Side-chain changes in a minibinder for an Lrp/AsnC family regulator

The starting design is a 79-residue minibinder that lays its first strand alongside a strand of the target and rests its first helix on the neighbouring surface. The target is an Lrp/AsnC family transcriptional regulator from Microbacteriaceae. All structures and binding outcomes described here come from computation, and none has been measured.

Target sequence: MSDFRKILQDSGCVSEPEAELLLLLADDGRISNARLAELTGMPPSTSLSRVGSLREAGVIRGFHTHVDRKSLQLNLQALVSIALKDQSPHAMSTALKEVMKLPHAIAVMKVTGTFHLVAQVHTRDSEQLQLEVLNPISRMPFIDRTDTSLILGHYRRGSFIGEFFEE

Starting binder sequence: SLMEEEFLKVFKAFVKFVKSTDLPDKAVRLLMYKDKDGDDVKIAILSFREGDFLYTITVKLYVEDGKVKKKTKIKKKKN

Backbone model:
Amino acid sequence: MSDFRKILQDSGCVSEPEAELLLLLADDGRISNARLAELTGMPPSTSLSRVGSLREAGVIRGFHTHVDRKSLQLNLQALVSIALKDQSPHAMSTALKEVMKLPHAIAVMKVTGTFHLVAQVHTRDSEQLQLEVLNPISRMPFIDRTDTSLILGHYRRGSFIGEFFEE
Amino acid sequence: SLMEEEFLKVFKAFVKFVKSTDLPDKAVRLLMYKDKDGDDVKIAILSFREGDFLYTITVKLYVEDGKVKKKTKIKKKKN
Repeated sequence: MSDFRKILQDSGCVSEPEAELLLLLADDGRISNARLAELTGMPPSTSLSRVGSLREAGVIRGFHTHVDRKSLQLNLQALVSIALKDQSPHAMSTALKEVMKLPHAIAVMKVTGTFHLVAQVHTRDSEQLQLEVLNPISRMPFIDRTDTSLILGHYRRGSFIGEFFEE
Repeated sequence: SLMEEEFLKVFKAFVKFVKSTDLPDKAVRLLMYKDKDGDDVKIAILSFREGDFLYTITVKLYVEDGKVKKKTKIKKKKN
């Protein structure tokens, strides 16, 4: 049984009414305040104030649109694993900043192991991936090597909870 | 550069293969690093299963005596 209320309850960081608001907003970030108040059984002014408090506290970090990449002709997706020559904290911070400047990079992660950074990239085609992503990385002096895997399928939730969809 | 152009041709071919076939266990990997002399090494790897066999096609581009070289290896492994 997948019960996302349990995830929120176990956190100890939100009240039961706040958990309900978060679940409804995670399902539909464009839900009206009137509908949100109706579904939670609270006055509209109360639901508005509580959502505002969750945003101010940083529990709700924002609302974002998920866009179908095929509709934008972004047909080639890859994970680029990057090994650094130098893993000191300063070198890592510098490398992260430079990699985050890469075109078409939508996420960059610091990782442990043989590689130190992983960038998720979305590009039009092989030419764009090579010329606008891989070549610029290869020219950075602090990069030791890269290992790129094509993403053949990518599935994620719209929020940290909810149903998977194919990205 | 000549290496970049040749590598792109190989990469395009591997992507076309993966997208135009319905074979299982498909993967495309690209490896890039510098050799001991500071020259670029680029490797493209295509793998896929057909029947009882896993095929791996590896194309390596590297520099030897100031010239770009290409080495292709095909492996066939029964599972």

Binder V28, L30 and M32 form backbone hydrogen bonds with target L150, T148 and T146, respectively, while binder R29 makes a salt bridge with target D147. From the binder's helix, L8 and F11 meet the target helix around S126, and V15, V18 and K19 reach target L76, L152 and N75. Each candidate is made from, and compared with, the best design so far, called the baseline. All changes are in the binder.

Carrying L30R/M32Q, the binder is predicted to interact far more weakly than the baseline. No reliable bound structure emerges, so the new contacts are unknown. Both original residues belong to the paired strand, with M32 lying against target L134, and polar replacements plausibly suit this hydrophobic patch poorly. The candidate is discarded.

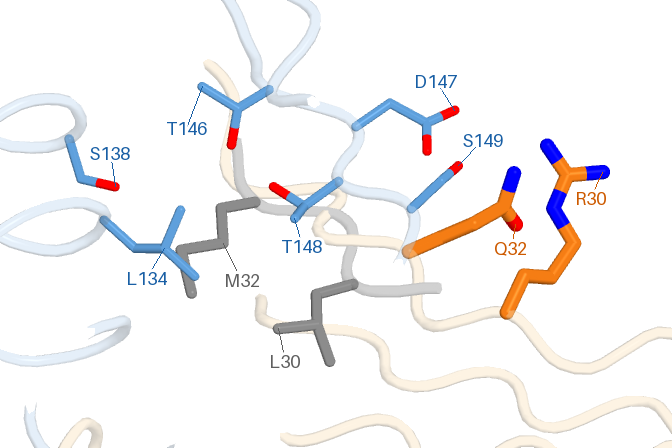
L30R/M32Q laid onto the earlier pose, with old side chains gray, new ones orange, and target residues, including L134, T146 and T148, blue. Dashes in these pictures mark polar contacts in a single prediction; a bond that most other predictions lack is treated as absent in the text.

With K12R/K34V, predicted binding persists essentially unchanged. Where K12 only grazes the target, R12 forms a salt bridge with target E127, while position 34 stays at the fringe of target D144. An exposed charge pair competes with water, which may explain the lack of gain. The baseline stands.

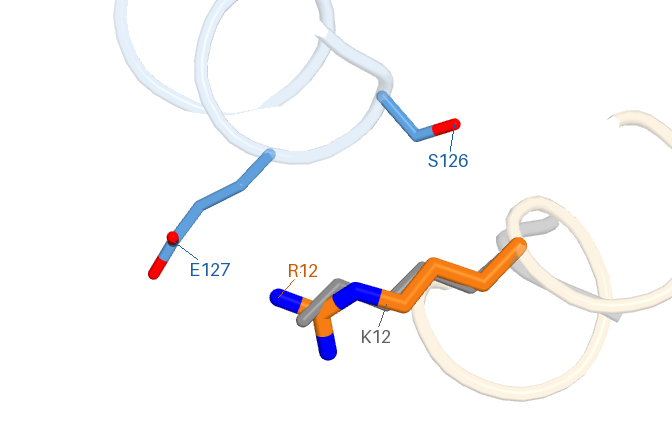
K12R beside target S126 and E127.

The E4D/V28I/L30M/L31A candidate's modelled grip is looser than before. D4 adds a salt bridge with target R139, M30 reaches target L134, and I28 keeps valine's contacts. However, A31 largely gives up target D147, and the binder's helix loses target N75, L76 and L152. These losses may outweigh the gains, and none of the changes is kept.

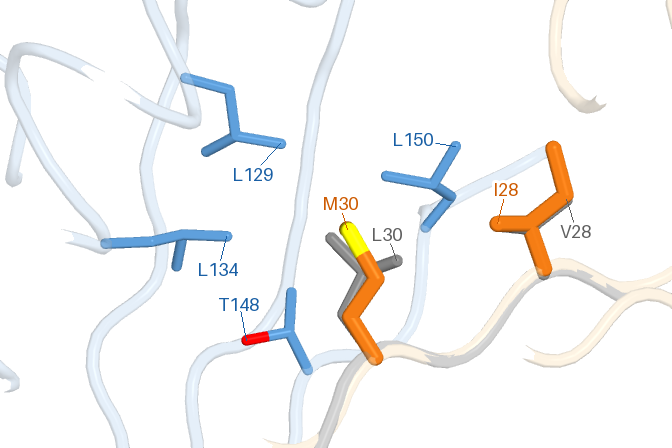
V28I and L30M among target L129, L134, T148 and L150.

For E4D/K26I, computed affinity stays at about the baseline level. The hydrogen bond from position 4 to target Q130 uses the binder's backbone and survives the shorter side chain, while position 26 still only brushes target L152. Binder V18 and K19 lose their contacts without evident cost, so those losses alone are unlikely to explain the preceding result. The baseline is unchanged.

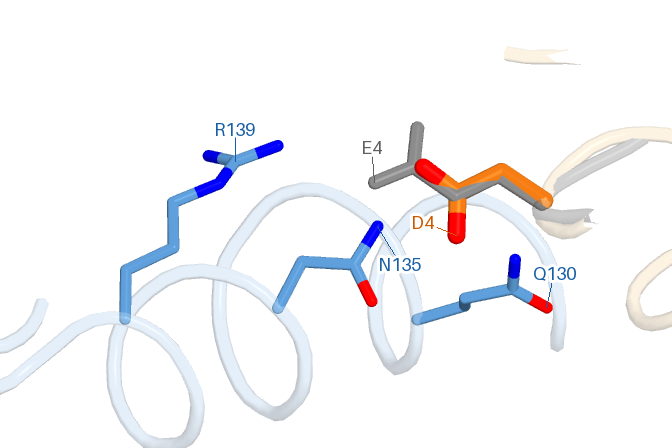
E4D near target Q130, N135 and R139.

Set against the baseline, E4V/K26E is about equal in predicted binding. V4 preserves the backbone hydrogen bond to target Q130, and E26 remains marginal to target L152. Removing one charge and reversing another to so little effect suggests that neither side chain contributes much in this design. Neither change is adopted.

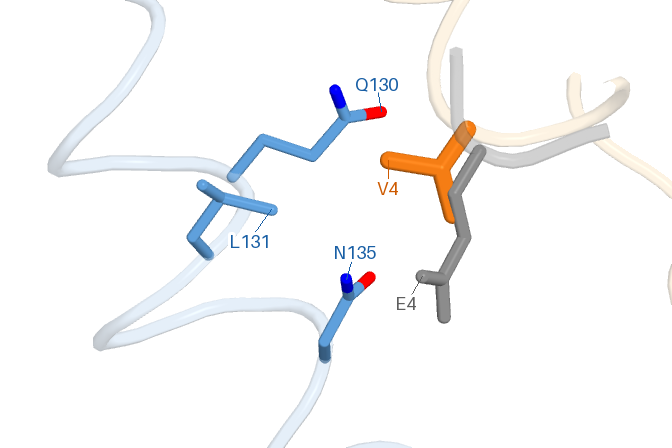
E4V with target Q130, L131 and N135.

F11L/M32Y is predicted to favor binding. The smaller L11 keeps target S126 but relinquishes target L76 and L129. Y32 retains the backbone pairing with target T146 and lies against target S138 rather than L134, while binder L30 now settles against target T148. Less bulk on the helix and a broad ring on the strand may seat the binder better, although their contributions cannot be separated. This candidate becomes the baseline.

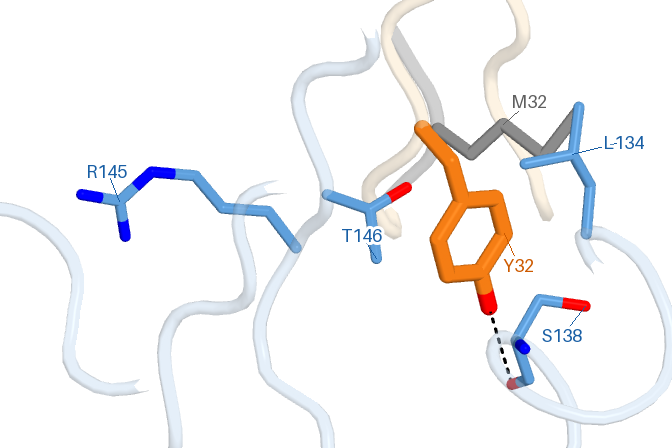
M32Y beside target L134, S138, R145 and T146.

Carrying E6V/L31I/K42W/K67E, the binder forms a stronger modelled interaction than the baseline. On its second strand, W42 exchanges lysine's hydrogen bond to target N135 for contact with target L134 and S138. Binder F7 gains target Q130, and binder E4 shifts from there to target N135. I31 eases away from target D147, and positions 6 and 67 have no lasting target contact. Covering the target leucine with a large indole ring is a plausible source of the gain, but is not tested alone. All four changes pass into the baseline.

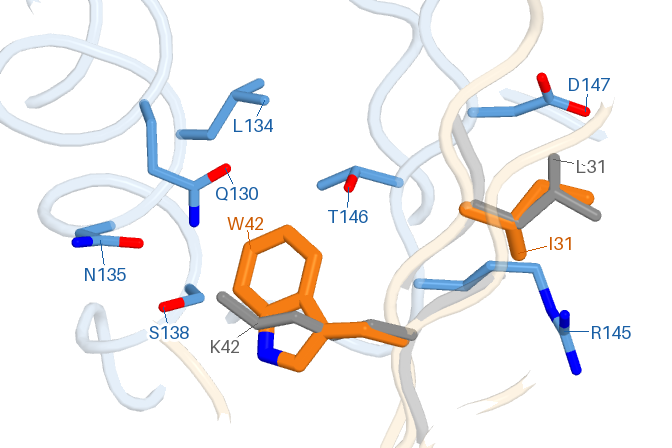
K42W and L31I with target L134, N135, S138 and D147.

After D37N/S47T, expected binding remains much the same. Neither position engages the target steadily, before or after, and such mild substitutions away from the interface presumably leave it undisturbed. They are not carried forward.

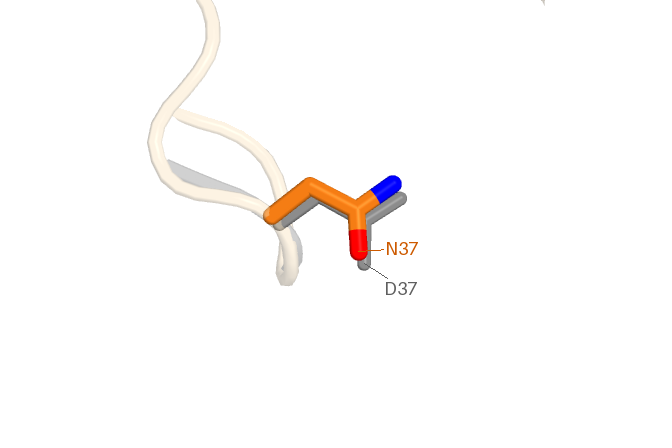
D37N, with no target residue near enough to draw.

The K12L/K19T/I31H/Y33S candidate has a looser predicted hold on the target. L12 gains target S126 and H31 gains target D147, but T19 loses the hydrogen bond to the backbone of target N75, and S33 scarcely reaches target R145, against which tyrosine rests. Binder L8 and V15 also part from target S126 and L76, respectively. The shortened side chains may cost more than the new contacts return, and the baseline stays.

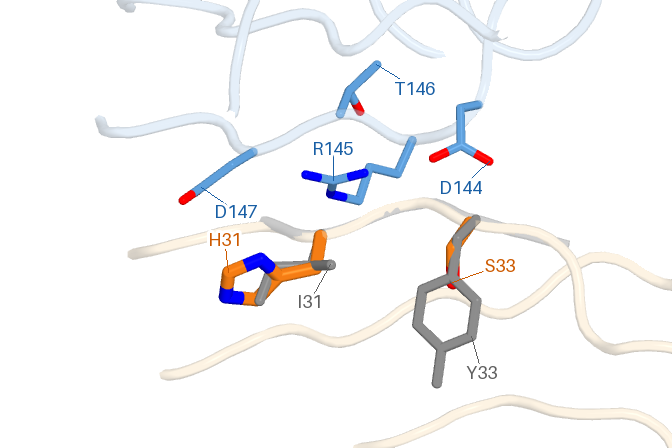
I31H and Y33S opposite target D144 to D147.

For L11Q/K19R/L30M/Y32H, computed affinity is diminished. Q11 hydrogen-bonds to target S126 and Q130, R19 keeps target N75, M30 extends to target L129 and L134, and H32 stays against target S138. Although binder L8 loses target S126, the contacts do not readily explain the decline. One possibility is the cost of stripping water from glutamine where leucine sat. The changes are dropped.

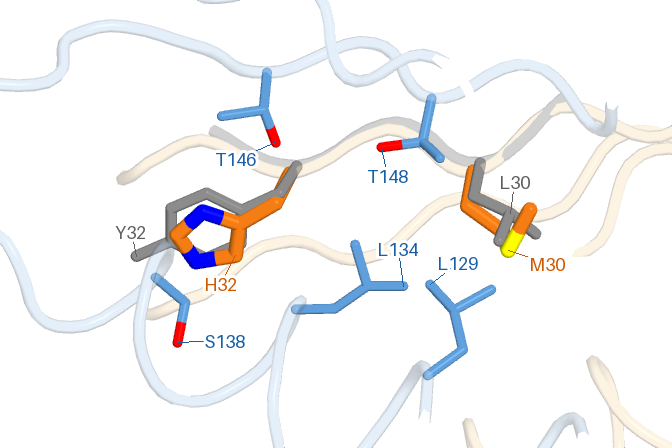
L30M and Y32H near target L129, L134, S138 and T148.

Compared with the baseline, K19Y/L30A is far inferior in predicted binding. The candidate cannot be placed on the target with confidence and is rejected. In the baseline, K19 bonds to the backbone of target N75 and L30 rests against target T148. Alanine can still pair through its backbone, so the missing leucine bulk is a reasonable suspect, though Y19 may contribute.

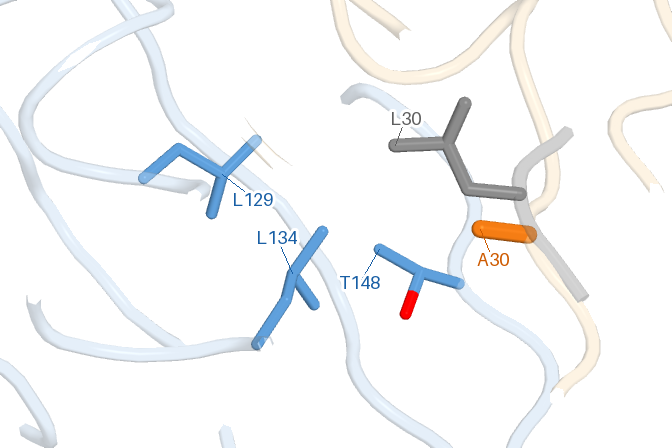
L30A laid onto the earlier pose, beside target L129, L134 and T148.

L11F/L23E/K26V/L46V is expected to disfavor binding. The restored F11 reaches target L129 and L150, yet binder L8, V15 and K19 lose target S126, L76 and N75, respectively, as though the larger ring displaced the helix. Position 26 remains peripheral. Positions 23 and 46 make no persistent target contact, but replacing their leucines could disturb the binder's own fold. The baseline is retained.

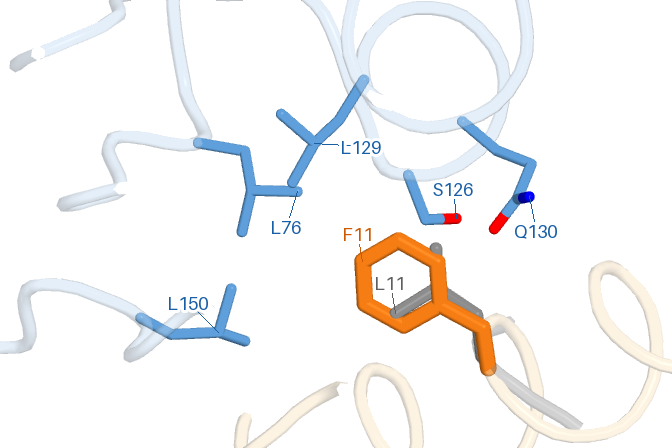
L11F among target L76, S126, L129 and L150.

With L8F/Y33K, the binder's computed interaction is weaker than that of the baseline. F8 still meets target S126, E127 and Q130, and K33 still lies along target R145, but binder F7 loses target Q130. The rigid ring may fit less comfortably than leucine, or lysine may be repelled by the target arginine. Neither change is kept.

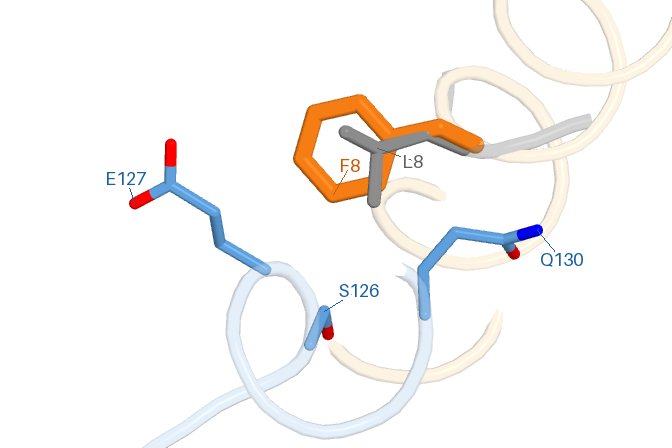
L8F against target S126, E127 and Q130.

With E4D/R29N/L30V/I31V, modelled binding deteriorates. In the baseline, E4 and R29 form salt bridges with target R139 and D147. Here D4 makes a backbone hydrogen bond to target Q130 instead, and N29 bonds to target S149. V30 keeps its backbone pairing but no longer nestles against target T148, while position 31 stays marginal. Lost charge pairing and a less well filled interface could both contribute, and the candidate is set aside.

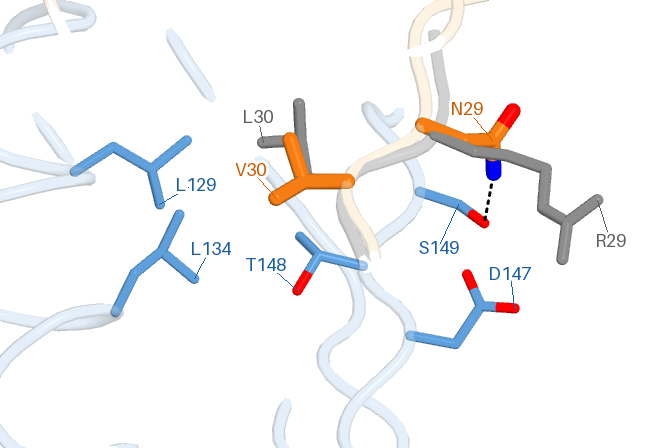
R29N and L30V near target L134, D147, T148 and S149.

The E4R/K26F candidate's predicted grip is looser than the baseline's. F26 makes fuller contact with target L152 and R4 hydrogen-bonds to target S138, but a positive charge now sits beside target R139, where glutamate formed a salt bridge. Repulsion is a likely explanation, and one consistent with the earlier tolerance of uncharged valine at this position. The baseline stands.

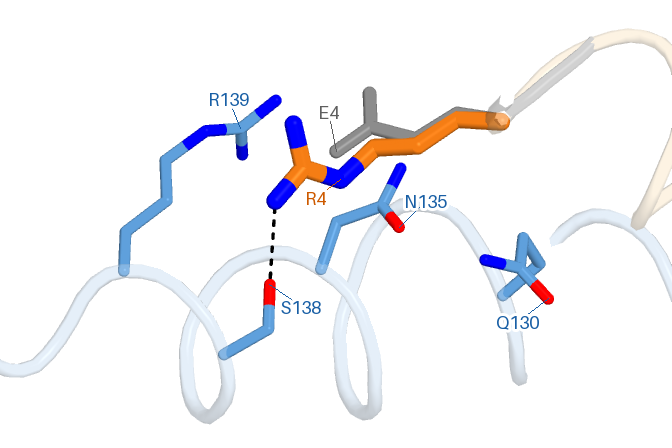
E4R beside target N135, S138 and R139.

For I31P/Y32F, expected affinity is greatly diminished. No dependable bound arrangement is obtained. Proline lacks an amide hydrogen and constrains the backbone, so it probably distorts the pairing strand. Phenylalanine also lacks the hydroxyl with which Y32 can bond to the backbone of target S138. Both changes are discarded.

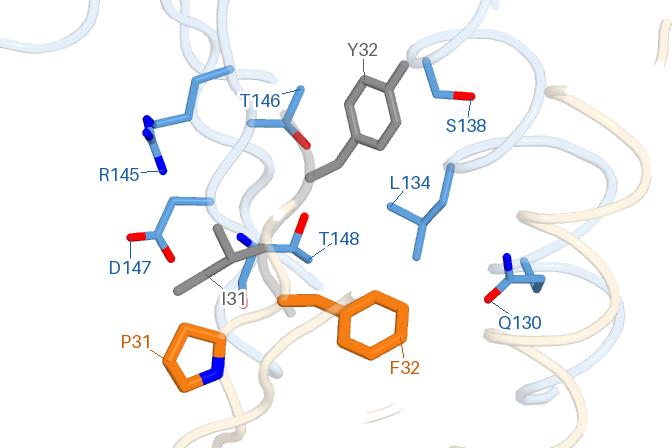
I31P/Y32F laid onto the earlier pose, near target S138 and R145 to T148.

Set against the baseline, L8F/L11I/K26N/R29K is far inferior in modelled binding. K29 preserves the salt bridge with target D147 and adds a hydrogen bond to target S149, while N26 remains peripheral. F8 and I11 both lose target S126, and I11 meets target Q130 as binder F7 leaves it. This suggests a less favorably seated helix, although the contacts hardly account for so large a decline. The changes are not adopted.

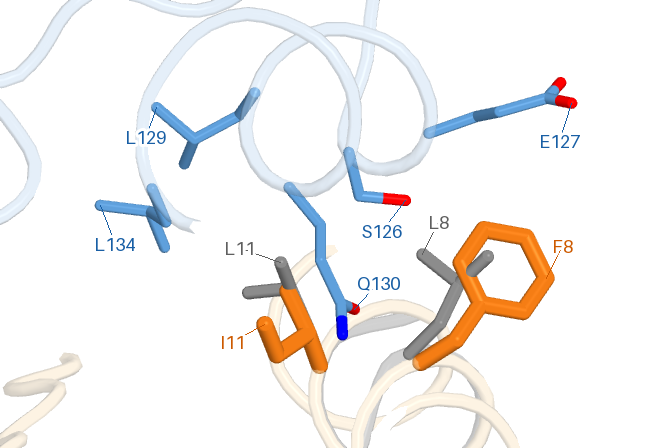
L8F and L11I facing target S126, E127, L129 and Q130.

F7Y/L11I/V28I/I31V disfavors binding in the prediction. Y7, I28 and V31 keep much the same contacts as their predecessors, and I11 touches target Q130 as well as S126. Binder L30, however, loses its close fit against target T148. Small differences in side-chain shape may be transmitted to neighbouring residues, but no single change can be blamed. The baseline is kept.

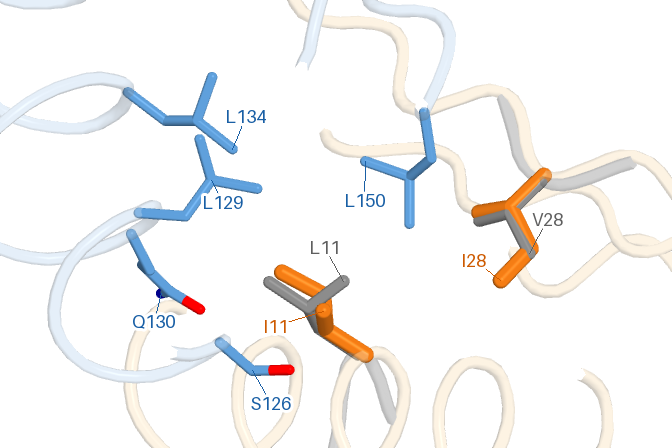
L11I and V28I with target S126, L129, Q130 and L150.

The best design overall carries F11L/M32Y together with E6V/L31I/K42W/K67E. It is predicted to bind far better than the starting design, and its interface is modelled with confidence.

Final binder sequence: SLMEEVFLKVLKAFVKFVKSTDLPDKAVRLIYYKDKDGDDVWIAILSFREGDFLYTITVKLYVEDGEVKKKTKIKKKKN

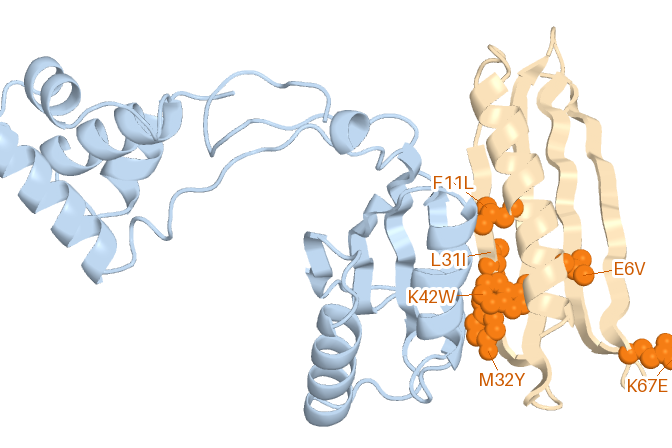
The whole final complex, with the target pale blue, the binder pale orange, and side chains that differ from the start as orange spheres.

The predictions favor a binder whose strand pairs with target L150, T148 and T146 through positions 28, 30 and 32. Leucine is preferred at binder position 30, where every candidate with a replacement fares worse, though always alongside other changes. Around it, the favored design places R29 opposite target D147, Y33 along target R145, and the aromatic Y32 and W42 over the patch formed by target L134 and S138. On the binder's helix, the predictions favor leucines at positions 8 and 11 against target S126, with glutamate at position 4 a suitable partner for target R139.

The changes most worth avoiding are those that accompany the largest predicted losses: proline within the pairing strand, arginine or alanine at position 30, glutamine at position 32, and phenylalanine at position 8 combined with isoleucine at position 11. Positive charge at binder position 4 or 33, next to a target arginine, also appears unfavorable. Because the changes come in groups, these preferences remain inferences, but added peripheral contacts seem to matter less than keeping strand and helix well seated together.